# A nanobody against an Arthrobacter Hpt domain-containing protein

Target, the Hpt domain-containing protein from unclassified Arthrobacter: MMHRGGQPRLIALGTLLDLSEQMGARTCRQYIGNYLSMWDGRFTRLVQAVEHQDFDAAMDVVLSIKISSHMAGAERLSALASQAQDLVAAYDLAGLRNMVQTIDRCGTETMSFLSASLDVEVSR

Starting nanobody, numbered sequentially along the chain: QVQLVESGGGLVQPGGSLRLSCAASGIILSDYVVGWYRQAPGKQRELVARSIVPTLLTYADSVKGRFTISRDNDKSTVYLQMNSLKPEDTAVYYCNIFGYDEYRGPEIESWGQGTQVTVSS

The predicted pose of the binder on its target:
């Protein structure tokens, strides 16, 4: 659901509740844990694809981010990935370079929130 | 203005039970991750229990099987049921919430003032 300022929420807790009820608490926790663990790799793939102007690789990773973020309730990151998808389809390299910075900030905030919510101990 | 007020602390003998309450005002409780922390003298504040949503709960190893976090959205209240209390559970217990609030911008974290729990014969 969109935030009042027209920006999606960072995390929709209702989505996490629905996911947990559908698949069970253990499986939901495993899904979110895997989502967290894959972020650095996904972001690295995005940066490399944009740097090398590899639009096929960029599309693959942007769709991966969009779909996995949507399932995890990471609405803001999913919306940014959807915007990046449009930029890739338009071959808009300058737009993609700017979007990478925005995705980095949002992804960092998203993973920090989920990590803090799920973990008893957090890495430095 | 978010306000969290803890109650239910006190002095109890080892093996006893207490139920802590945290009345939350100024928020829709279901939009927040809620938790209980504690701080013993000379120690850092530590997580005791967290409810991300009612079906995703986390407990510190030291309290598993003895403590239960729950919430009542109709009363806007978070609870901590503490059973089989031990002297090492002696601490000030704090209610915590964090999440995103449509009215106040992206992220809110708030703490109560704490309630003392003392487990001693």
């Amino acid at each position: 659901m969109m935030h009042r300022g027209g920006q999606p929420r960072l995390i929709a807790l209702g989505t996490l509740l629905d996911l947990s009820e559908q698949m069970g608490a253990r499986t939901c926790r495993q899904y979110i844990g895997n989502y967290l663990s894959m972020w650095d790799g996904r972001f690295t793939r995005l940066v490399q694809a944009v740097e090398h102007q590899d639009f096929d690789a960029a599309m693959d990773v942007v769709l991966s981010i969009k779909i996995s973020s949507h399932m995890a309730g990471a609405e803001r990151l999913s919306a940014l990935a959807s915007q990046a998808q449009d930029l890739v389809a338009a071959y808009d390299l300058a737009g993609l370079r700017n979007m990478v910075q925005t995705i980095d900030r949002c992804g960092t905030e998203t993973m920090s929130f989920l990590s803090a919510s799920l973990d008893v101990e957090v890495s430095r | 203005q978010v306000q969290l007020v803890e109650s239910g602390g006190g002095l109890v003998q080892p093996g006893g039970s207490l139920r802590l309450s945290c009345a939350a005002s100024g928020i829709i409780l279901s939009d927040y991750v809620v938790g209980w922390y504690r701080q013993a003298p000379g120690k850092q504040r530590e997580l005791v229990a967290r409810s991300i949503v009612p079906t995703l709960l986390t407990y510190a190893d030291s309290v598993k099987g003895r403590f239960t976090i729950s919430r009542d959205n109709d009363k806007s209240t978070v609870y901590l049921q503490m059973n089989s209390l031990k002297p090492e559970d002696t601490a000030v217990y704090y209610c915590n919430i964090f999440g995103y609030d449509e009215y106040r911008g992206p992220e809110i974290e708030s703490w109560g003032q704490g309630t003392q729990v003392t487990v001693s014969s």

All structures and binding outcomes here were computed rather than measured.

## CDR1 and CDR2 along the target's helices

Trial 1 added Y32→Q to the binder's CDR1 and was predicted to make binding weaker. Both side chains only grazed target L13, but binder V33 lost its packing on L13, and binder R50 lost a hydrogen bond to the target's S117 backbone. The tyrosine may have helped position other residues.

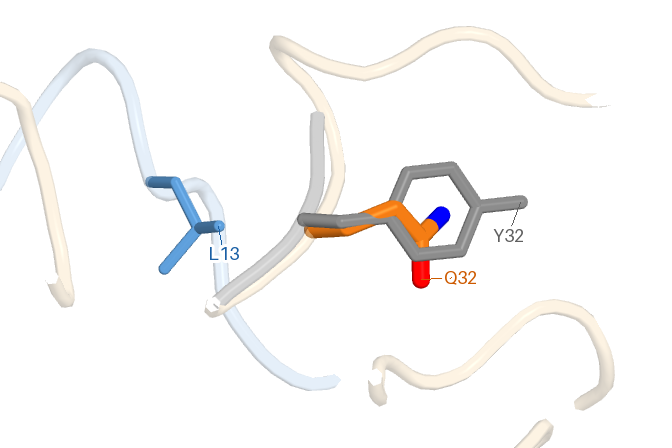
Y32→Q beside target L13, with the old side chain gray, the new one orange and target residues blue. In every panel, a dashed line is a polar contact in that particular model; some don't hold up in repeat predictions, and the text doesn't count them.

In trial 2, the CDR2 mutant T58→I performed better than the baseline in the model. Threonine had rested against target V120, whereas isoleucine met L118. Replacing a hydroxyl with extra hydrocarbon probably suited this nonpolar patch. I58 joined the baseline.

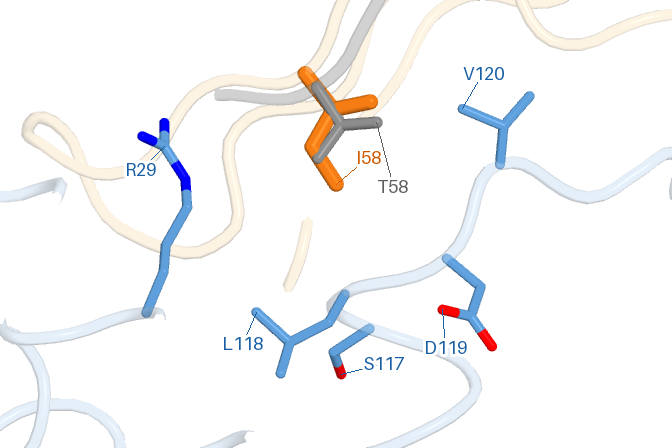
T58→I with target R29, S117, L118, D119 and V120.

Trial 3 paired R50→T with L56→F in CDR2, and the predicted consequence was greatly weakened binding. R50 had hydrogen-bonded to the backbone of target A116 and leaned on S117, while L56 had nestled among target S20, A25, C28 and R29. The binder shifted to another pose, with T50 on target M71 and F56 on L19, Q22 and M23. Either lost reach or added bulk could have displaced it.

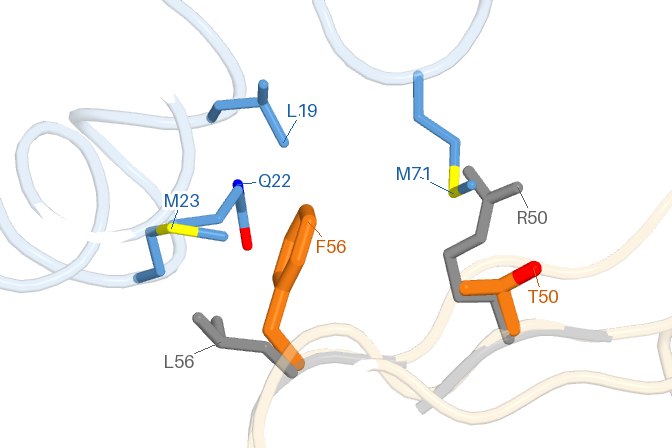
R50→T and L56→F near target L19, Q22, M23 and M71, with the old binder laid onto the new pose.

## The target's N-terminal loop and neighboring helices

Trial 4 added Y103→W to CDR3, which was expected to leave binding about the same. Tyrosine had lain against target R4, while tryptophan only brushed H3; elsewhere, binder V53 gained contact with target L16. This position seemed to tolerate either ring, and the baseline kept tyrosine.

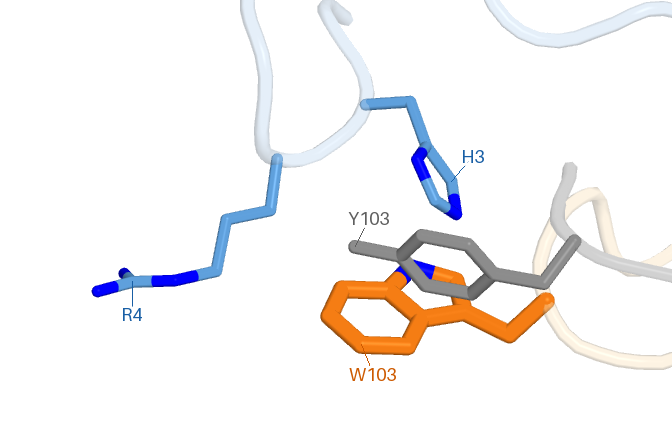
Y103→W beside target H3 and R4.

In trial 5, the CDR2 mutant I52→Y performed far worse than the baseline in the model. Isoleucine had fitted against target S117 and L118, but with tyrosine no reliable pose emerged. The space may have been too tight for a large ring with a polar tip.

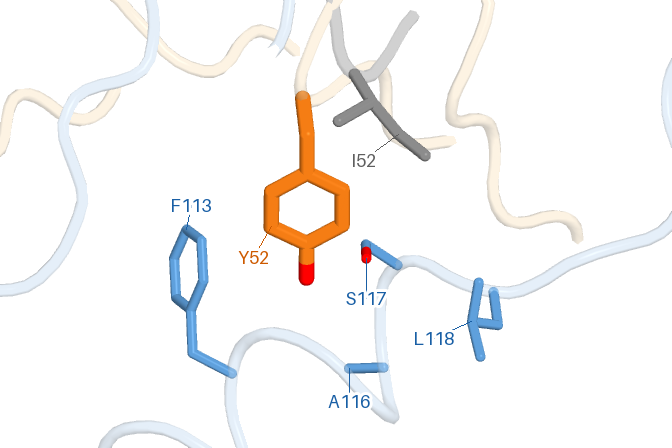
I52→Y with target F113, A116, S117 and L118.

Trial 6 tested D31→Y in CDR1, and the predicted consequence was weakened binding. Aspartate had formed a salt bridge with target R9, which tyrosine could only lie against. Binder V33 gained target F113, while binder L56 lost target C28. The charge pair was apparently worth more than the ring's packing.

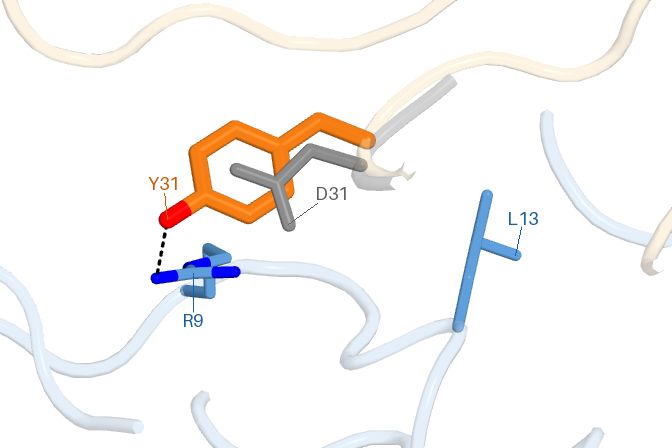
D31→Y beside target R9 and L13.

Trial 7 added L57→D in CDR2 and Y103→D in CDR3, and was expected to make binding much weaker. L57 had hydrogen-bonded through its backbone to target R29, which D57 scarcely reached. D103 gave up the packing on target R4 and found no lasting partner. Both acids replaced residues beside arginines, yet neither made a salt bridge. Their separate effects were unknown.

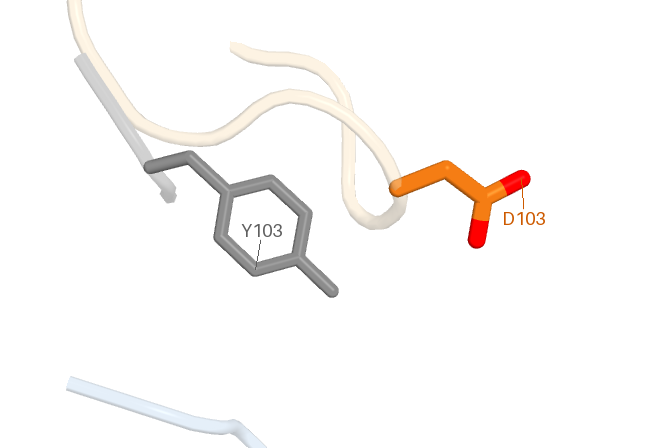
Y103→D, with the old binder laid onto the new pose and no target residue close enough to draw.

## Around target F113 and the CDR2 tip

In trial 8, the CDR1 mutant V33→M performed worse than the baseline in the model. Valine had touched target L13, and methionine reached F113 and S117 as well. However, binder F98 lost target A116 and S117, and binder L56 lost target C28. The longer side chain probably competed with F98 for space.

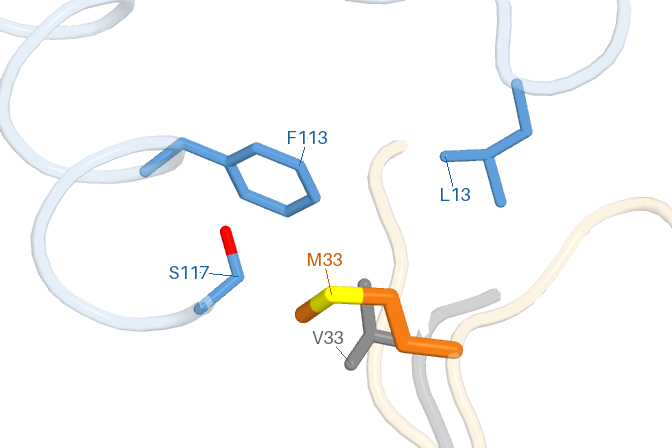
V33→M with target L13, F113 and S117.

Trial 9 combined L57→T in CDR2 with G99→F in CDR3, and the predicted consequence was greatly weakened binding. L57 had made its backbone bond to target R29, and G99 had sat just within reach of target F113. The mutant could not be placed with confidence. A ring replacing glycine might have crowded the interface, but the threonine could also have been responsible.

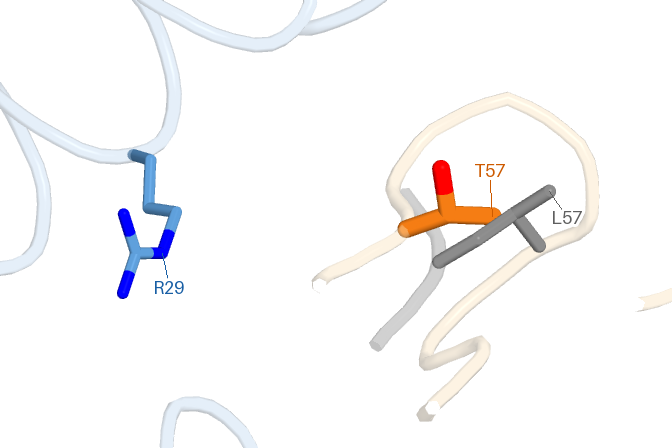
L57→T beside target R29.

Trial 10 added T55→M in CDR2 and E109→L in CDR3, and was expected to make binding tighter. T55 had touched target L17 and hydrogen-bonded to S20; methionine instead lay across S20, E21 and A25. Binder position 109 had no consistent target contact in either form. Binder P54, I58 and P106 gained target L17, V120 and S112, respectively. Broader packing may have helped, though neither mutation could be credited alone. Both entered the baseline.

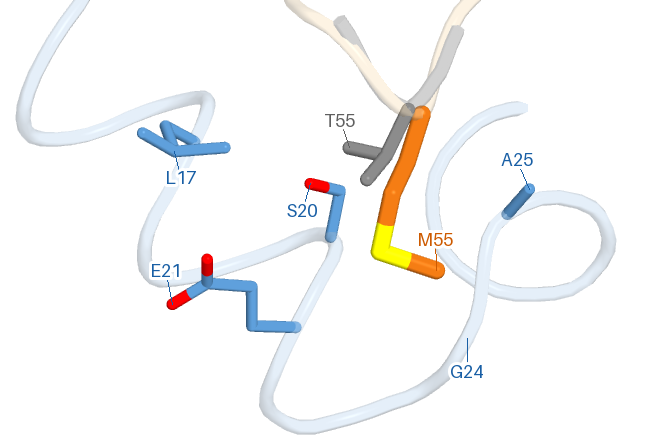
T55→M with target L17, S20, E21, G24 and A25.

In trial 11, the CDR3 mutant F98→V performed far worse than the baseline in the model. The ring had covered target F113, A116 and S117, and without it no dependable pose was found. Valine is also nonpolar but was probably too small to span this patch.

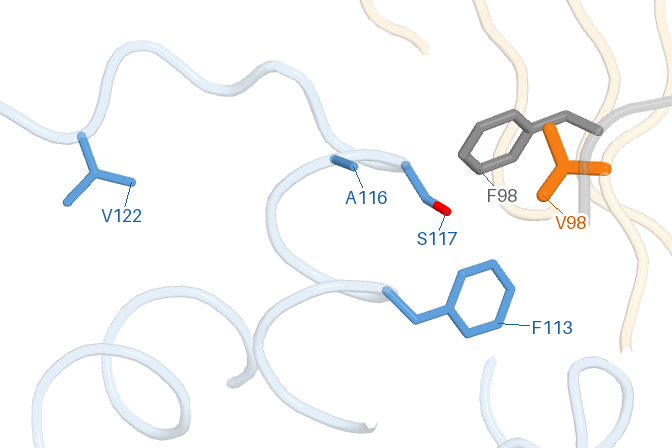
F98→V with target F113, A116, S117 and V122.

## CDR2 and CDR3 across the binding site

Trial 12 paired Y59→L in CDR2 with E102→D in CDR3, and the predicted consequence was greatly weakened binding. Y59 had skimmed target V120, and leucine held no contact. Unlike the unengaged E102, D102 touched target H3 and formed a salt bridge with R76. Binder Y103 regained target R4, but binder F98, Y100 and P106 lost target A116, F113 and S112, respectively. These losses along one helix may have outweighed the new charge pair.

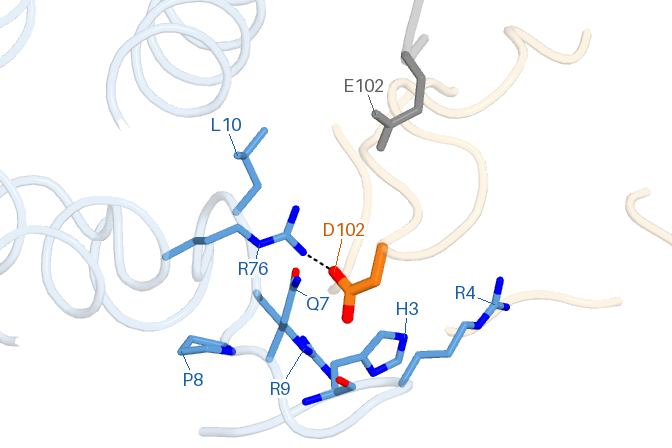
E102→D near target H3, R4, R9, L10 and R76, with the old binder laid onto the new pose.

Trial 13 added P54→L and M55→R to CDR2, and was expected to make binding much weaker. P54 had rested on target L17, and M55 on S20, E21 and A25. No trustworthy pose resulted, despite the chance for arginine to pair with target E21. Losing proline's rigidity or crowding a charge against the helix could each explain this.

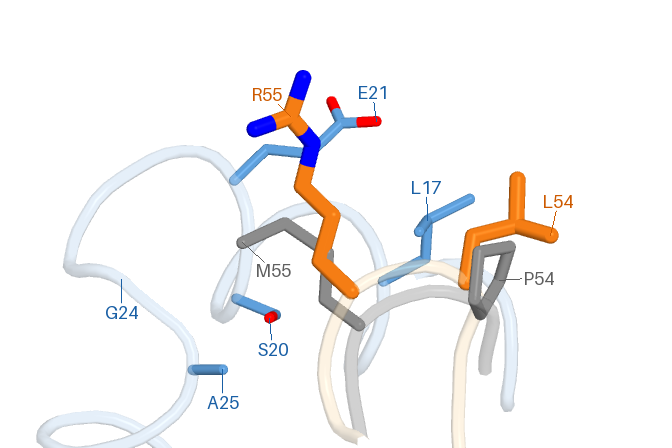
P54→L and M55→R with target L17, S20, E21, G24 and A25.

In trial 14, the CDR2 double mutant R50→E and I52→V performed far worse than the baseline in the model. R50 had hydrogen-bonded to the backbone of target A116, S117 and D119, with I52 against S117 and L118. The mutant had no well-defined pose. Glutamate cannot donate those bonds and might be repelled by D119, while valine fills less space, so either could have contributed.

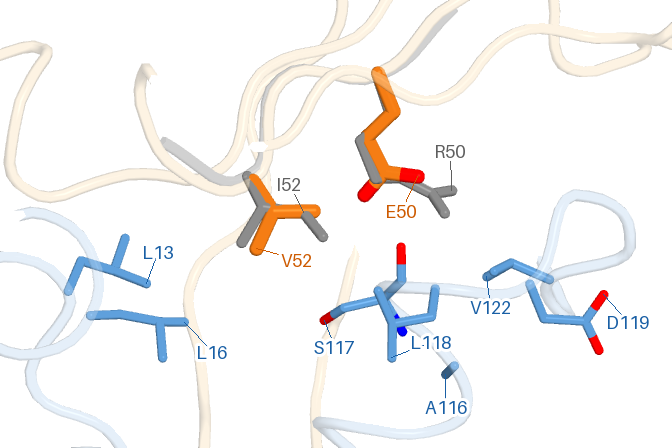
R50→E and I52→V near target A116, S117, L118 and D119, with the variant laid onto the earlier design's pose.

Trial 15 tested P106→A in CDR3, and the predicted consequence was strengthened binding. Proline had touched target S112 and A116, whereas alanine had no regular partner. Binder E102 gained a hydrogen bond to the target's L10 backbone, and binder R45 and M55 gained target V122 and L17. Binder V33, I58 and Y100 lost packing on target L13, V120 and E109, respectively. Removing proline may have let CDR3 settle differently, although the contacts did not clearly explain the gain. A106 joined the baseline.

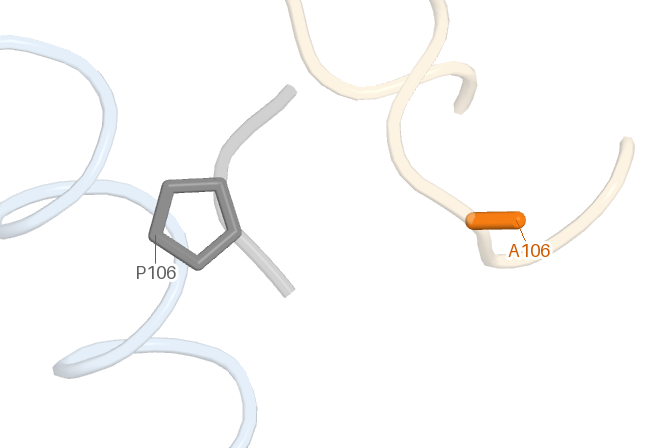
P106→A, with the old binder laid onto the new pose and no target residue close enough to draw.

Trial 16 added M55→T in CDR2 and E102→D in CDR3, and was expected to make binding tighter. M55 had touched target L17 and E21; the restored threonine kept L17 and hydrogen-bonded to S20 through both side chain and backbone. D102 retained glutamate's links to target H3, L10 and R76, and added packing and a salt bridge with R9, plus a backbone hydrogen bond to R4. Binder E107 lost its contacts with target F113. The richer polar network may have helped, but neither mutation was isolated. Since D102 also appeared in trial 12, the setback there probably reflected Y59→L or the different background. Both mutations were kept.

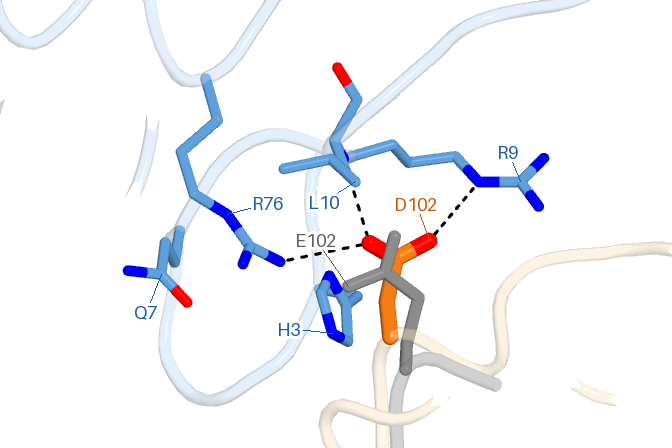
E102→D with target H3, Q7, R9, L10 and R76.

## The whole interface

The best design carried T58→I, E102→D, P106→A and E109→L. It had a confidently modelled interface and was predicted to bind far better than the starting nanobody.

Final sequence: QVQLVESGGGLVQPGGSLRLSCAASGIILSDYVVGWYRQAPGKQRELVARSIVPTLLIYADSVKGRFTISRDNDKSTVYLQMNSLKPEDTAVYYCNIFGYDDYRGAEILSWGQGTQVTVSS

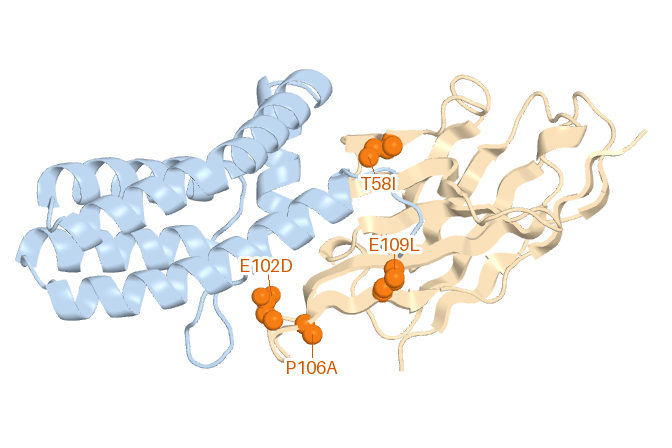
The final complex, with the target pale blue, the binder pale orange and side chains that differ from the start as orange spheres.

The predictions favored well-fitted nonpolar side chains on the target's helices: binder F98 and Y100 at target F113, I52 and I58 at L118, and V53, P54 and L56 along the stretch from L13 to C28. Binder position 55 accepted threonine or methionine, and position 106 did better with alanine than proline.

Polar contacts completed the favored interface. Binder R50 donated hydrogen bonds to the target backbone at S117 and D119, T55 bonded to target S20, and the backbone of L57 to target R29. Acidic binder residues met target arginines: D31 with R9, D102 with R9 and R76, and E107 with R124.

The predictions argued against extra bulk at binder positions 33 and 52, a small side chain at 98, glutamine at 32 and trading D31's charge for a ring. Mutations at binder positions 50, 54, 56, 57, 59 and 99, along with arginine at 55 and aspartate at 103, fared badly but were tried only in pairs, so those warnings are less certain.